Biochemist: How does a nanobody grip a largely helical surface where leucines lie among charged and polar side chains? It has to cover the greasy parts without stranding a charge away from water. Our target is a tetratricopeptide repeat protein from Haemophilus influenzae.

The target sequence: MEAANKGDYQTALKLLQPLAAQGHAKAQFNLGTMYHNGEGVKRDLSKAKEWLRKACDKDNKKARDTLKM

The starting nanobody: QVQLVESGGGLVQAGGSLRLSCAASGRTSSDDTYGWFRQAPGKERDIVAAILPSEGITYYADSVKGRFTISRDNAKNTVYLQMNSLKPEDTAVYYCNAVDIWLPVPEMKFSWGQGTQVTVSS

In silico complex, binder last:
């Protein structure tokens, strides 16, 4: 289970990173939560906040809630 | 769960074209995001192109921009990758994949096909 999740996290990164770079708000939110929780990447709250703020600028409520954490 | 079958690969000379197909069956959803990935020998499986469901938004890796076009036909549950101006460095096994990116990341499950070989000779 954990090994399968690790493979899925790497695939998620490869898909979400370019979409987030294009400005896709859900991708930015998901990438931010990956950094916030250390999912497939080393936990990095600075990067998490950066991505979540970008998603928040596109009026994503879940991104705003995560930033308050 | 969704089952994916890639087809349309083959041997082609540089400068040529191929059209790959990814036929989806089983539990399919119009909300799935489809991606084409490729893996050359000894390399990681990397993204080539993606197509999102709700807005028709597409992504292309820089190495294929202007040469490859991803499209989908929801009525046929099929995603296509039109590959033009092929180069030897495009040689790889091409895989399609489907995932719902609106799910929380820990809940995402990526469905993969078996792959189709594309070989571009100089």
């Amino acid at each position: 289970m954990e090994a399968a999740n690790k493979g899925d996290y790497q695939t998620a990164l490869k898909l979400l990173q370019p979409l987030a770079a294009q400005g896709h708000a859900k991708a930015q939110f998901n990438l931010g939560t990956m950094y916030h929780n250390g999912e497939g990447v080393k936990r990095d709250l600075s990067k998490a906040k950066e991505w979540l703020r970008k998603a928040c600028d596109k009026d994503n409520k879940k991104a705003r809630d995560t930033l308050k954490m | 769960q969704v089952q994916l079958v890639e087809s349309g690969g083959g041997l082609v000379q540089a400068g040529g074209s191929l059209r790959l197909s990814c036929a989806a069956s089983g539990r399919t959803s119009s909300d799935d995001t489809y991606g084409w990935f490729r893996q050359a020998p000894g390399k990681e499986r990397d993204i080539v192109a993606a197509i999102l469901p709700s807005e028709g938004i597409t992504y292309y890796a820089d190495s294929v921009k202007g040469r490859f076009t991803i499209s989908r036909d929801n009525a046929k549950n099929t995603v296509y990758l039109q590959m033009n101006s092929l180069k030897p460095e495009d040689t790889a096994v091409y895989y399609c994949n489907a995932v719902d990116i609106w799910l929380p990341v820990p809940e995402m499950k990526f469905s993969w096909g078996q792959g189709t070989q594309v070989t571009v000779s100089s």

Structural biologist: These binders have been neither made nor assayed, so every structure and outcome is a prediction. Numbering runs sequentially along each chain rather than by an antibody scheme. At the start, the binder's CDR3 loop reaches from target Asp8 to Glu39, CDR2 lies against target Pro18, Leu19, Gln22 and His24, and the framework meets target Thr11, Lys14 and Leu15. Each step mutates the template, meaning the best design so far.

Biochemist: What comes of Thr58Asn/Phe110Tyr?

Structural biologist: It is a poorer predicted binder, so the template stays. In CDR2, Thr58 only grazes target Gln22, while Phe110 in CDR3 rests on target Asp8, Thr11 and Ala12. The mutant cannot be placed reliably. Tyrosine's hydroxyl may be hard to accommodate there, but either mutation could be responsible.

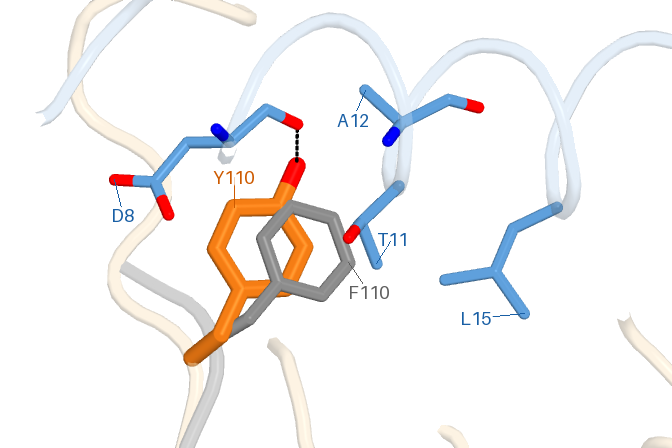
Phe110Tyr beside target Asp8, Thr11, Ala12 and Leu15, with the old side chain gray, the new one orange and target residues blue. In every panel, a dashed line is a polar contact in that particular model; the description keeps to bonds found in a majority of the models.

Biochemist: And Lys109Arg, in CDR3?

Structural biologist: It scores about level and is not kept. Lysine brushes target Asp8, whereas arginine brushes target Met1 and Glu2. One glancing contact replaces another, with the positive charge preserved.

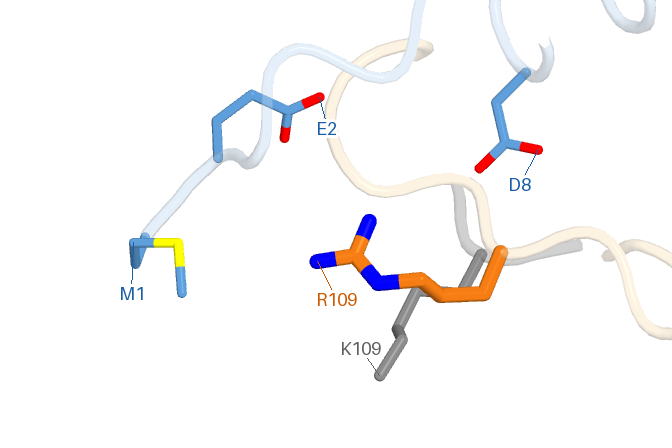
Lys109Arg near target Met1, Glu2 and Asp8.

Biochemist: How about Leu52Ala/Val105Ile/Pro106Gly?

Structural biologist: That is inferior by the score, and dropped. In the template, CDR2's Leu52 covers target Leu19 and His24. In CDR3, Val105 meets target Tyr9, Asn30 and Met34, and Pro106 meets target Glu39. Alanine offers less surface and glycine loosens a loop, but with no trustworthy model of the mutant complex, those are only possible causes.

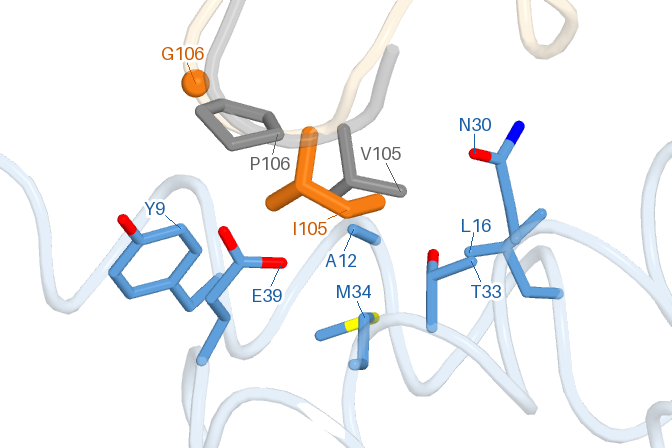
Val105Ile/Pro106Gly among target residues including Tyr9, Asn30, Met34 and Glu39.

Biochemist: What does the charge reversal Glu107Arg do?

Structural biologist: It gives a better predicted binder, which becomes the template. The CDR3 glutamate has no stable partner, while arginine lies against target Met1. Nearby, binder Pro106 gains a backbone-to-backbone hydrogen bond with target Ala4, and target Asp8 gains a salt bridge from Lys109 and a backbone hydrogen bond with Phe110. Framework Arg45 loses its backbone bond to target Lys14. I infer that a positive residue helps the loop settle near target Glu2 and Asp8.

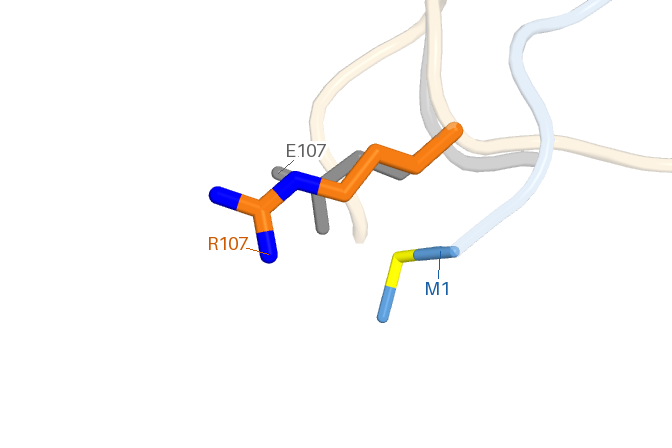
Glu107Arg beside target Met1.

Biochemist: What about Trp102Phe?

Structural biologist: Predicted binding is essentially unchanged, and tryptophan stays. Either ring at this CDR3 position leans on target Lys26, suggesting that the contact does not need tryptophan's full bulk.

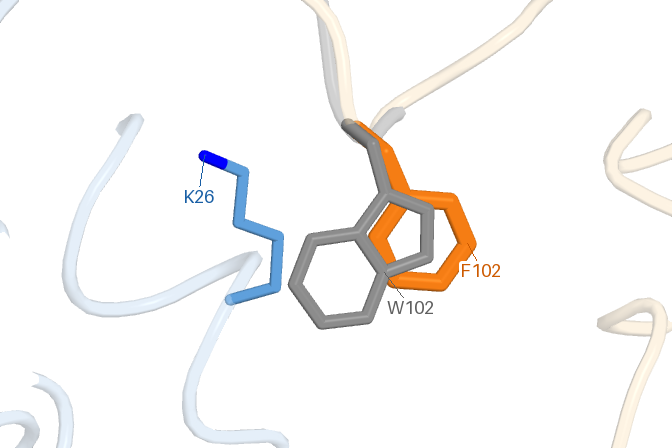
Trp102Phe beside target Lys26.

Biochemist: And Arg107Asp?

Structural biologist: The result is a poorer predicted binder, so arginine remains. Aspartate gives up target Met1 and finds no lasting replacement. The bonds from binder Lys109 and Phe110 to target Asp8 also go, so the cost may lie partly with the neighbours.

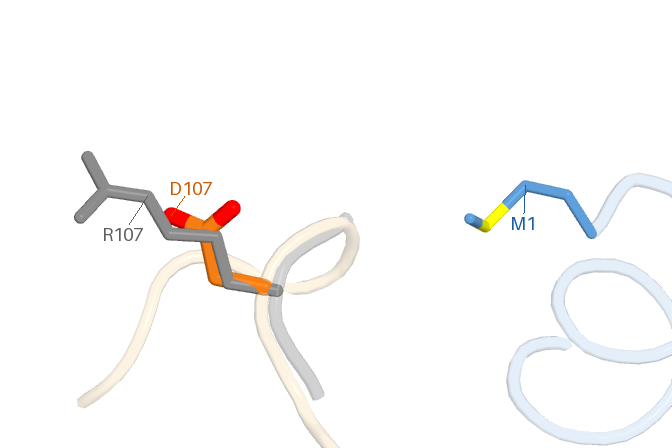
Arg107Asp with target Met1.

Biochemist: How does Phe110Arg fare?

Structural biologist: It is far inferior by the score and is discarded. Phenylalanine fits against target Asp8, Thr11 and Ala12, with a backbone hydrogen bond to Asp8, while the arginine version has no dependable placement. Despite the nearby acid, the methyl groups of threonine and alanine probably suit a nonpolar ring better than a flexible, charged chain.

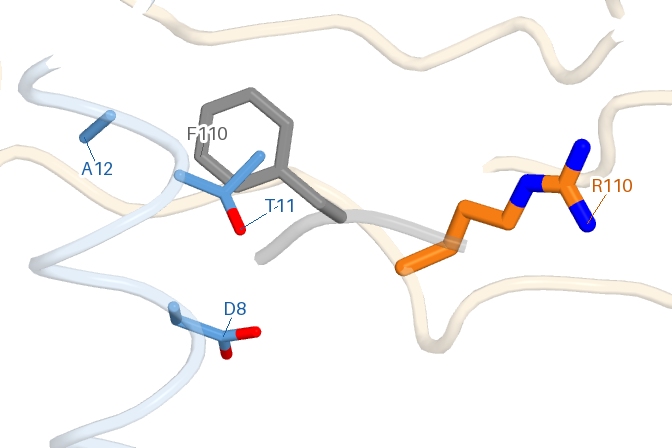
Phe110Arg beside target Asp8, Thr11 and Ala12.

Biochemist: What happens with Leu52Pro/Val105Ala?

Structural biologist: We get a poorer predicted binder and keep the template. Pro52 retains target His24 but loses Leu19, and Ala105 retains target Tyr9 and Met34 but loses Asn30. CDR3's bonds to target Ala4 and Asp8 vanish too. Binder Thr58 and Leu103 gain backbone bonds to target Gln22 and Asn30, and Ile101 reaches target Leu16, apparently without making up the difference.

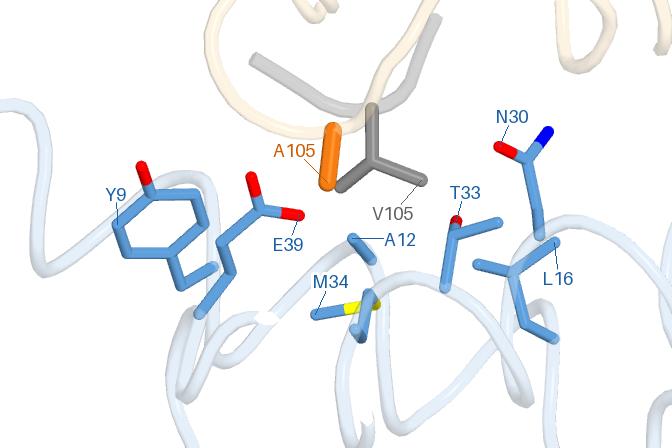
Val105Ala among target residues including Tyr9, Asn30 and Met34.

Biochemist: And Ile57Lys/Trp102Leu/Arg107Asp?

Structural biologist: It roughly ties with the template and is not adopted. In CDR2, Lys57 touches target His24 as isoleucine does, and Leu102 still meets target Lys26. Asp107 loses target Met1, and the Ala4 bond and Asp8 salt bridge go, while binder Ile101 gains target Leu16. Since Arg107Asp alone scores lower, the other mutations may compensate, though the contacts don't establish how.

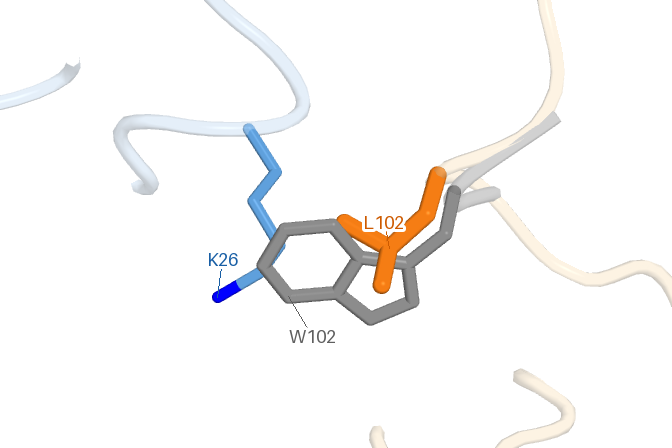
Trp102Leu beside target Lys26.

Biochemist: Where does Leu52Pro/Thr58Val/Ile101Val land?

Structural biologist: It is inferior by the score, so nothing carries forward. Pro52 leaves target Leu19 and scarcely reaches His24. In CDR3, Val101 preserves isoleucine's contact with target Lys26 and backbone bond to Asn30. Binder Val58 and Ile57 gain backbone bonds to target Gln22 and His24. Both steps with Pro52 lose Leu19, which is suggestive, but neither isolates the proline.

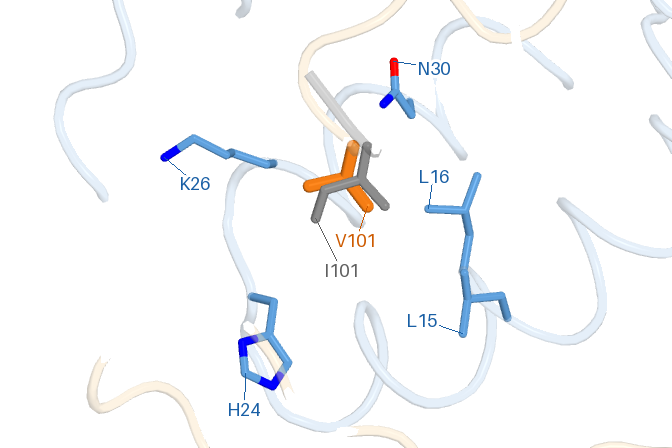
Ile101Val among target Leu15, Leu16, His24, Lys26 and Asn30.

Biochemist: What about Trp102Tyr/Pro106Ser?

Structural biologist: This pair is superior by the score, and both enter the template. Tyr102 takes over the contact with target Lys26. Ser106 keeps the backbone bond to target Ala4 but sheds proline's contact with Glu39, and binder Arg45 regains its bond to target Lys14. The loop may sit more comfortably, but these small shifts don't single out either mutation.

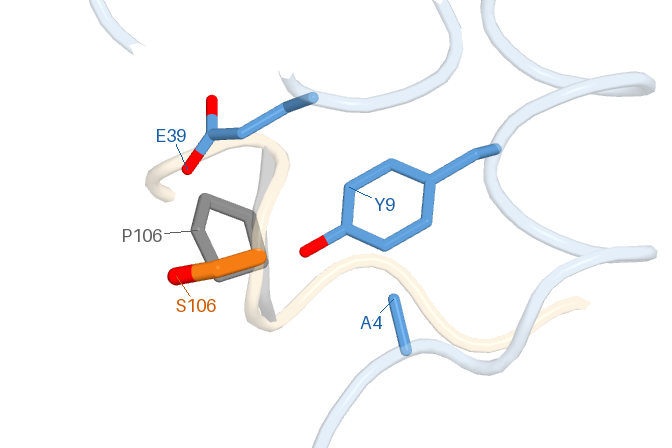
Pro106Ser near target Ala4, Tyr9 and Glu39.

Biochemist: How does Thr33Asn/Tyr102Gln/Arg107Glu compare?

Structural biologist: It is a poorer predicted binder and is set aside. In CDR1, Thr33 sits against target Leu15, which asparagine hardly touches. Gln102 still meets target Lys26. Arg107 by now lies against target Met1 and Glu2 and hydrogen-bonds to their backbone, and glutamate does neither. The loop's bonds to target Ala3 and Ala4 and its Asp8 salt bridge also disappear, echoing earlier acids at 107, although the other mutations may contribute.

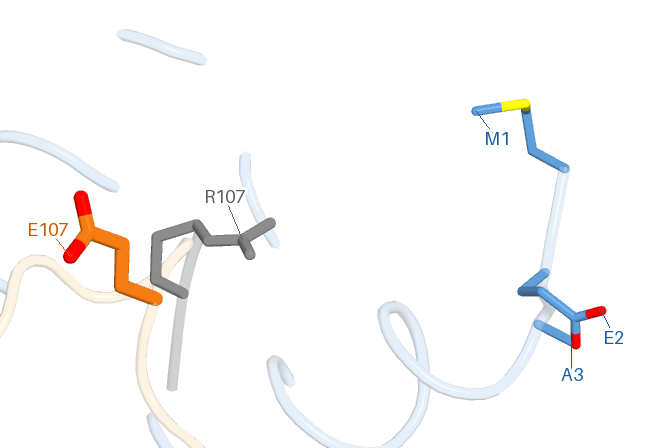
Arg107Glu beside target Met1, Glu2 and Ala3.

Biochemist: And Ile101Asp/Leu103Gly, both in CDR3?

Structural biologist: That makes a far poorer predicted binder, and the template stands. Ile101 has a backbone hydrogen bond to target Asn30, whereas Asp101 holds no consistent contact. Position 103 only skims Asn30 either way. Farther along, binder Ser106 and Lys109 lose their bonds to target Ala4, Ala3 and Asp8, as though added charge and flexibility unsettle the whole loop.

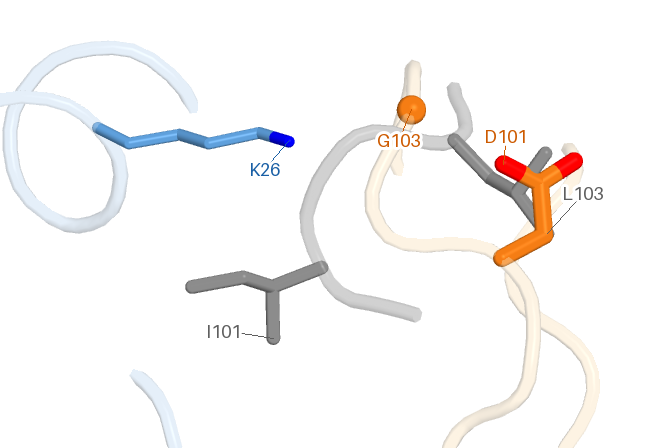
Ile101Asp/Leu103Gly near target Lys26, with the old binder laid onto the new pose.

Biochemist: What does Leu52Val do?

Structural biologist: It is superior by the score and becomes the template. Valine keeps target Leu19 but releases His24, which binder Glu55 now touches and hydrogen-bonds. Plausibly the shorter side chain preserves the hydrophobic contact while making room for a polar partner at the histidine.

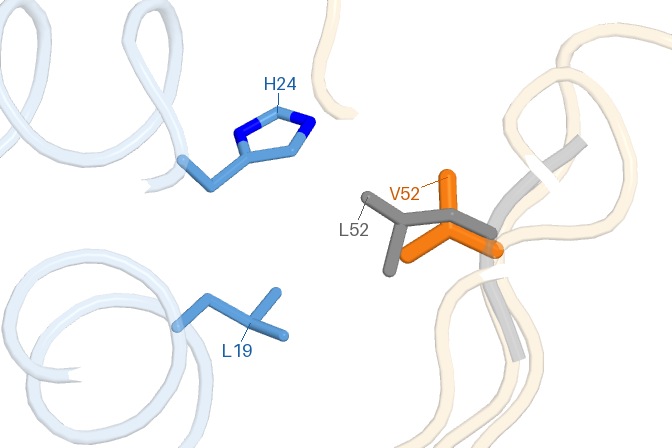
Leu52Val beside target Leu19 and His24.

Biochemist: What about Thr58Asn by itself?

Structural biologist: A poorer predicted binder results, so threonine stays. In this template Thr58 has a backbone hydrogen bond to target Gln22, and asparagine keeps it. Binder Lys109, in another loop, loses its packing against target Ala3 and Asp8, but the local contacts don't explain the outcome.

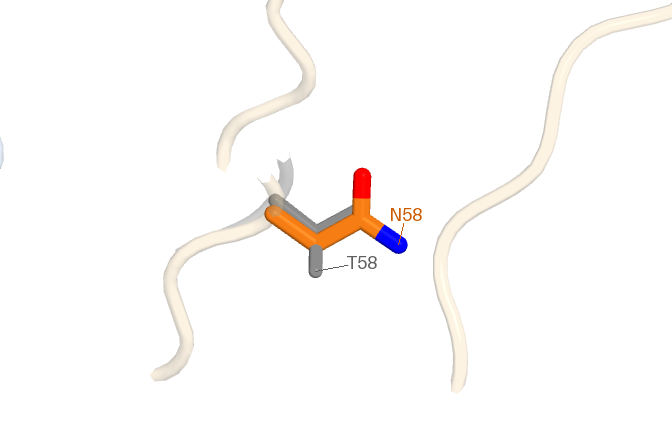
Thr58Asn, with no target residue close enough to be drawn.

Biochemist: And Phe110Thr?

Structural biologist: By the score it is far inferior, and phenylalanine is retained. The ring spans target Asp8, Thr11, Ala12 and Leu15. Threonine keeps the backbone bond to Asp8 and adds another hydrogen bond there, but packs against Thr11 alone, and framework Phe37 loses that same target residue. Gains elsewhere, including a salt bridge from binder Asp46 to target Lys14, seem unable to replace the lost nonpolar coverage.

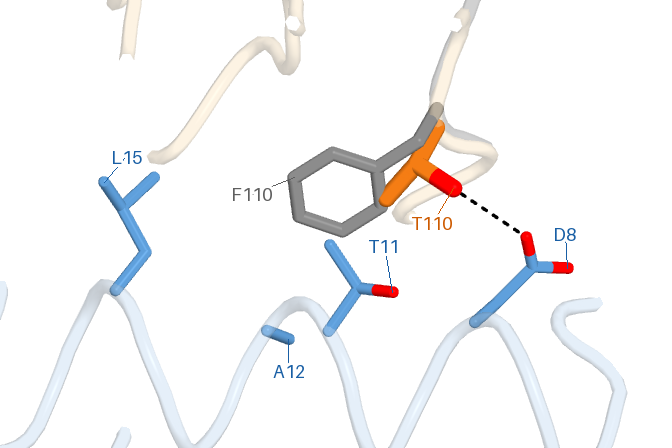
Phe110Thr beside target Asp8, Thr11, Ala12 and Leu15.

Biochemist: What comes of Asp32Phe/Val105Pro/Ser106Asp?

Structural biologist: It is a better predicted binder, and all three join the template. Position 32 in CDR1 has no persistent target contact before or after. Pro105 keeps target Asn30 and Met34 and trades Tyr9 for Thr33. Asp106 holds the backbone bond to target Ala4, though it brings a like charge near target Glu39. Proline may stiffen the loop helpfully, but the contacts don't settle where the gain arises.

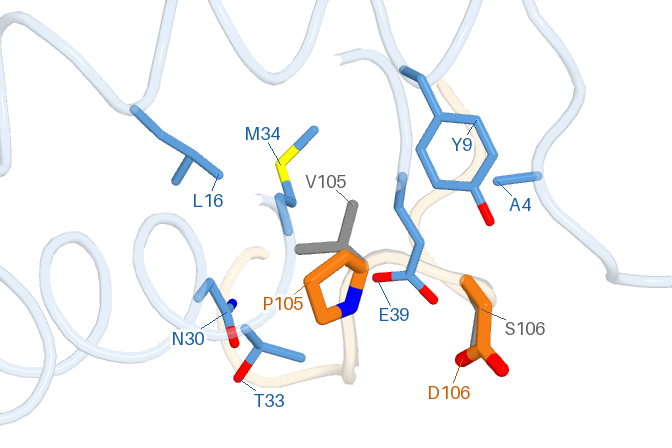
Val105Pro/Ser106Asp among target residues including Ala4, Asn30, Thr33, Met34 and Glu39.

Biochemist: How does Ile101Asp fare alone?

Structural biologist: It is a much poorer predicted binder and is not kept. Aspartate retains the backbone bond to target Asn30, touches Lys26 and hydrogen-bonds to His24. However, binder Glu55 loses His24, and binder Leu103 loses a backbone bond to Asn30. Stripping water from a carboxylate near target Leu15 and Leu16 probably costs more than the new contacts repay.

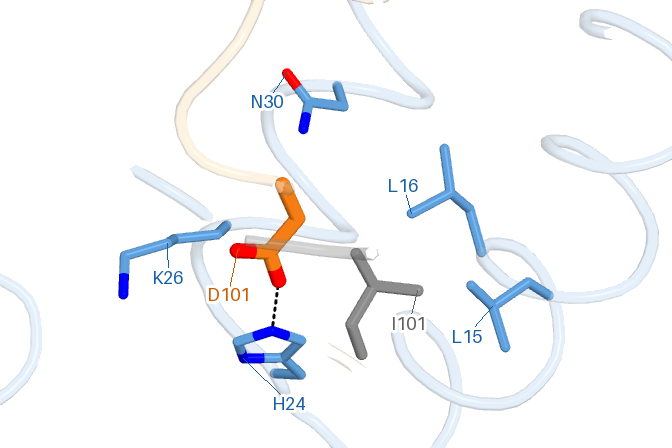
Ile101Asp among target Leu15, Leu16, His24, Lys26 and Asn30.

Biochemist: And Tyr59Asp, in CDR2?

Structural biologist: That is inferior by the score, so tyrosine stays. Its ring lies across target Pro18 and Gln22. Aspartate still touches Pro18 but exchanges packing on Gln22 for a hydrogen bond. Although binder Asp46 and Met108 gain contacts with target Lys14 and Asn30, the broad ring appears to be worth more.

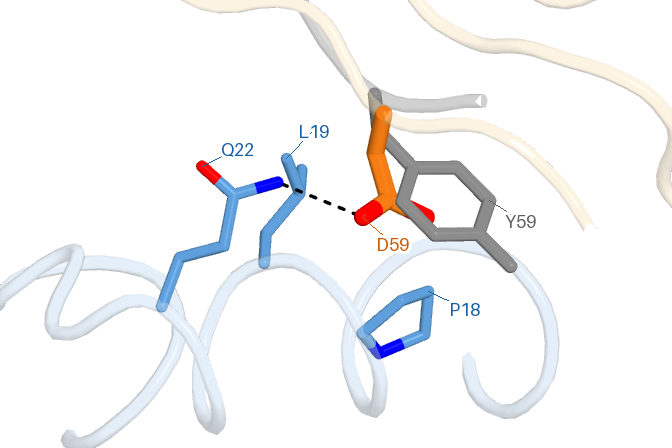
Tyr59Asp beside target Pro18, Leu19 and Gln22.

Biochemist: Which design comes out best overall?

Structural biologist: The one carrying Asp32Phe/Leu52Val/Trp102Tyr/Val105Pro/Pro106Asp/Glu107Arg relative to the start. It is a far better predicted binder than the starting nanobody, and its interface is modelled with confidence.

Its sequence: QVQLVESGGGLVQAGGSLRLSCAASGRTSSDFTYGWFRQAPGKERDIVAAIVPSEGITYYADSVKGRFTISRDNAKNTVYLQMNSLKPEDTAVYYCNAVDIYLPPDRMKFSWGQGTQVTVSS

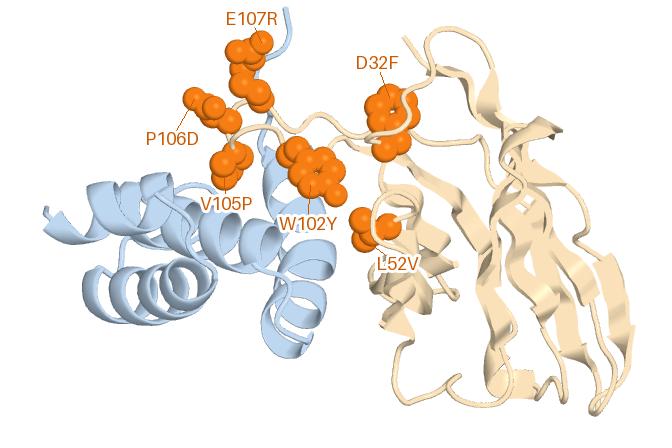
The whole final complex, with the target pale blue, the binder pale orange and side chains that differ from the start as orange spheres.

Biochemist: So what does this target want from a binder?

Structural biologist: The predictions favor nonpolar coverage of its helices, with Phe110 over target Thr11, Ala12 and Leu15, Tyr59 over target Pro18, and a compact hydrophobic residue such as Val52 on target Leu19. They also favor isoleucine over an acid at binder position 101. Proline at 105 fits against target Asn30, Thr33 and Met34, though its own contribution is not isolated, and position 102 accepts different aromatic rings against target Lys26.

Around that core they favor well-placed polar partners: Arg107 toward the target's N-terminus, Lys109 at target Asp8, Glu55 at target His24 and framework Glu44 at target Lys14, with backbone bonds to target Ala4, Gln22 and Asn30. They argue most strongly against arginine or threonine at 110 and aspartate at 101, and also against aspartate at 59, asparagine at 58, usually an acid at 107, and possibly proline at 52. In these models, a polar side chain that gains a hydrogen bond at 59, 101 or 110 does not make up for the hydrophobic one it replaces.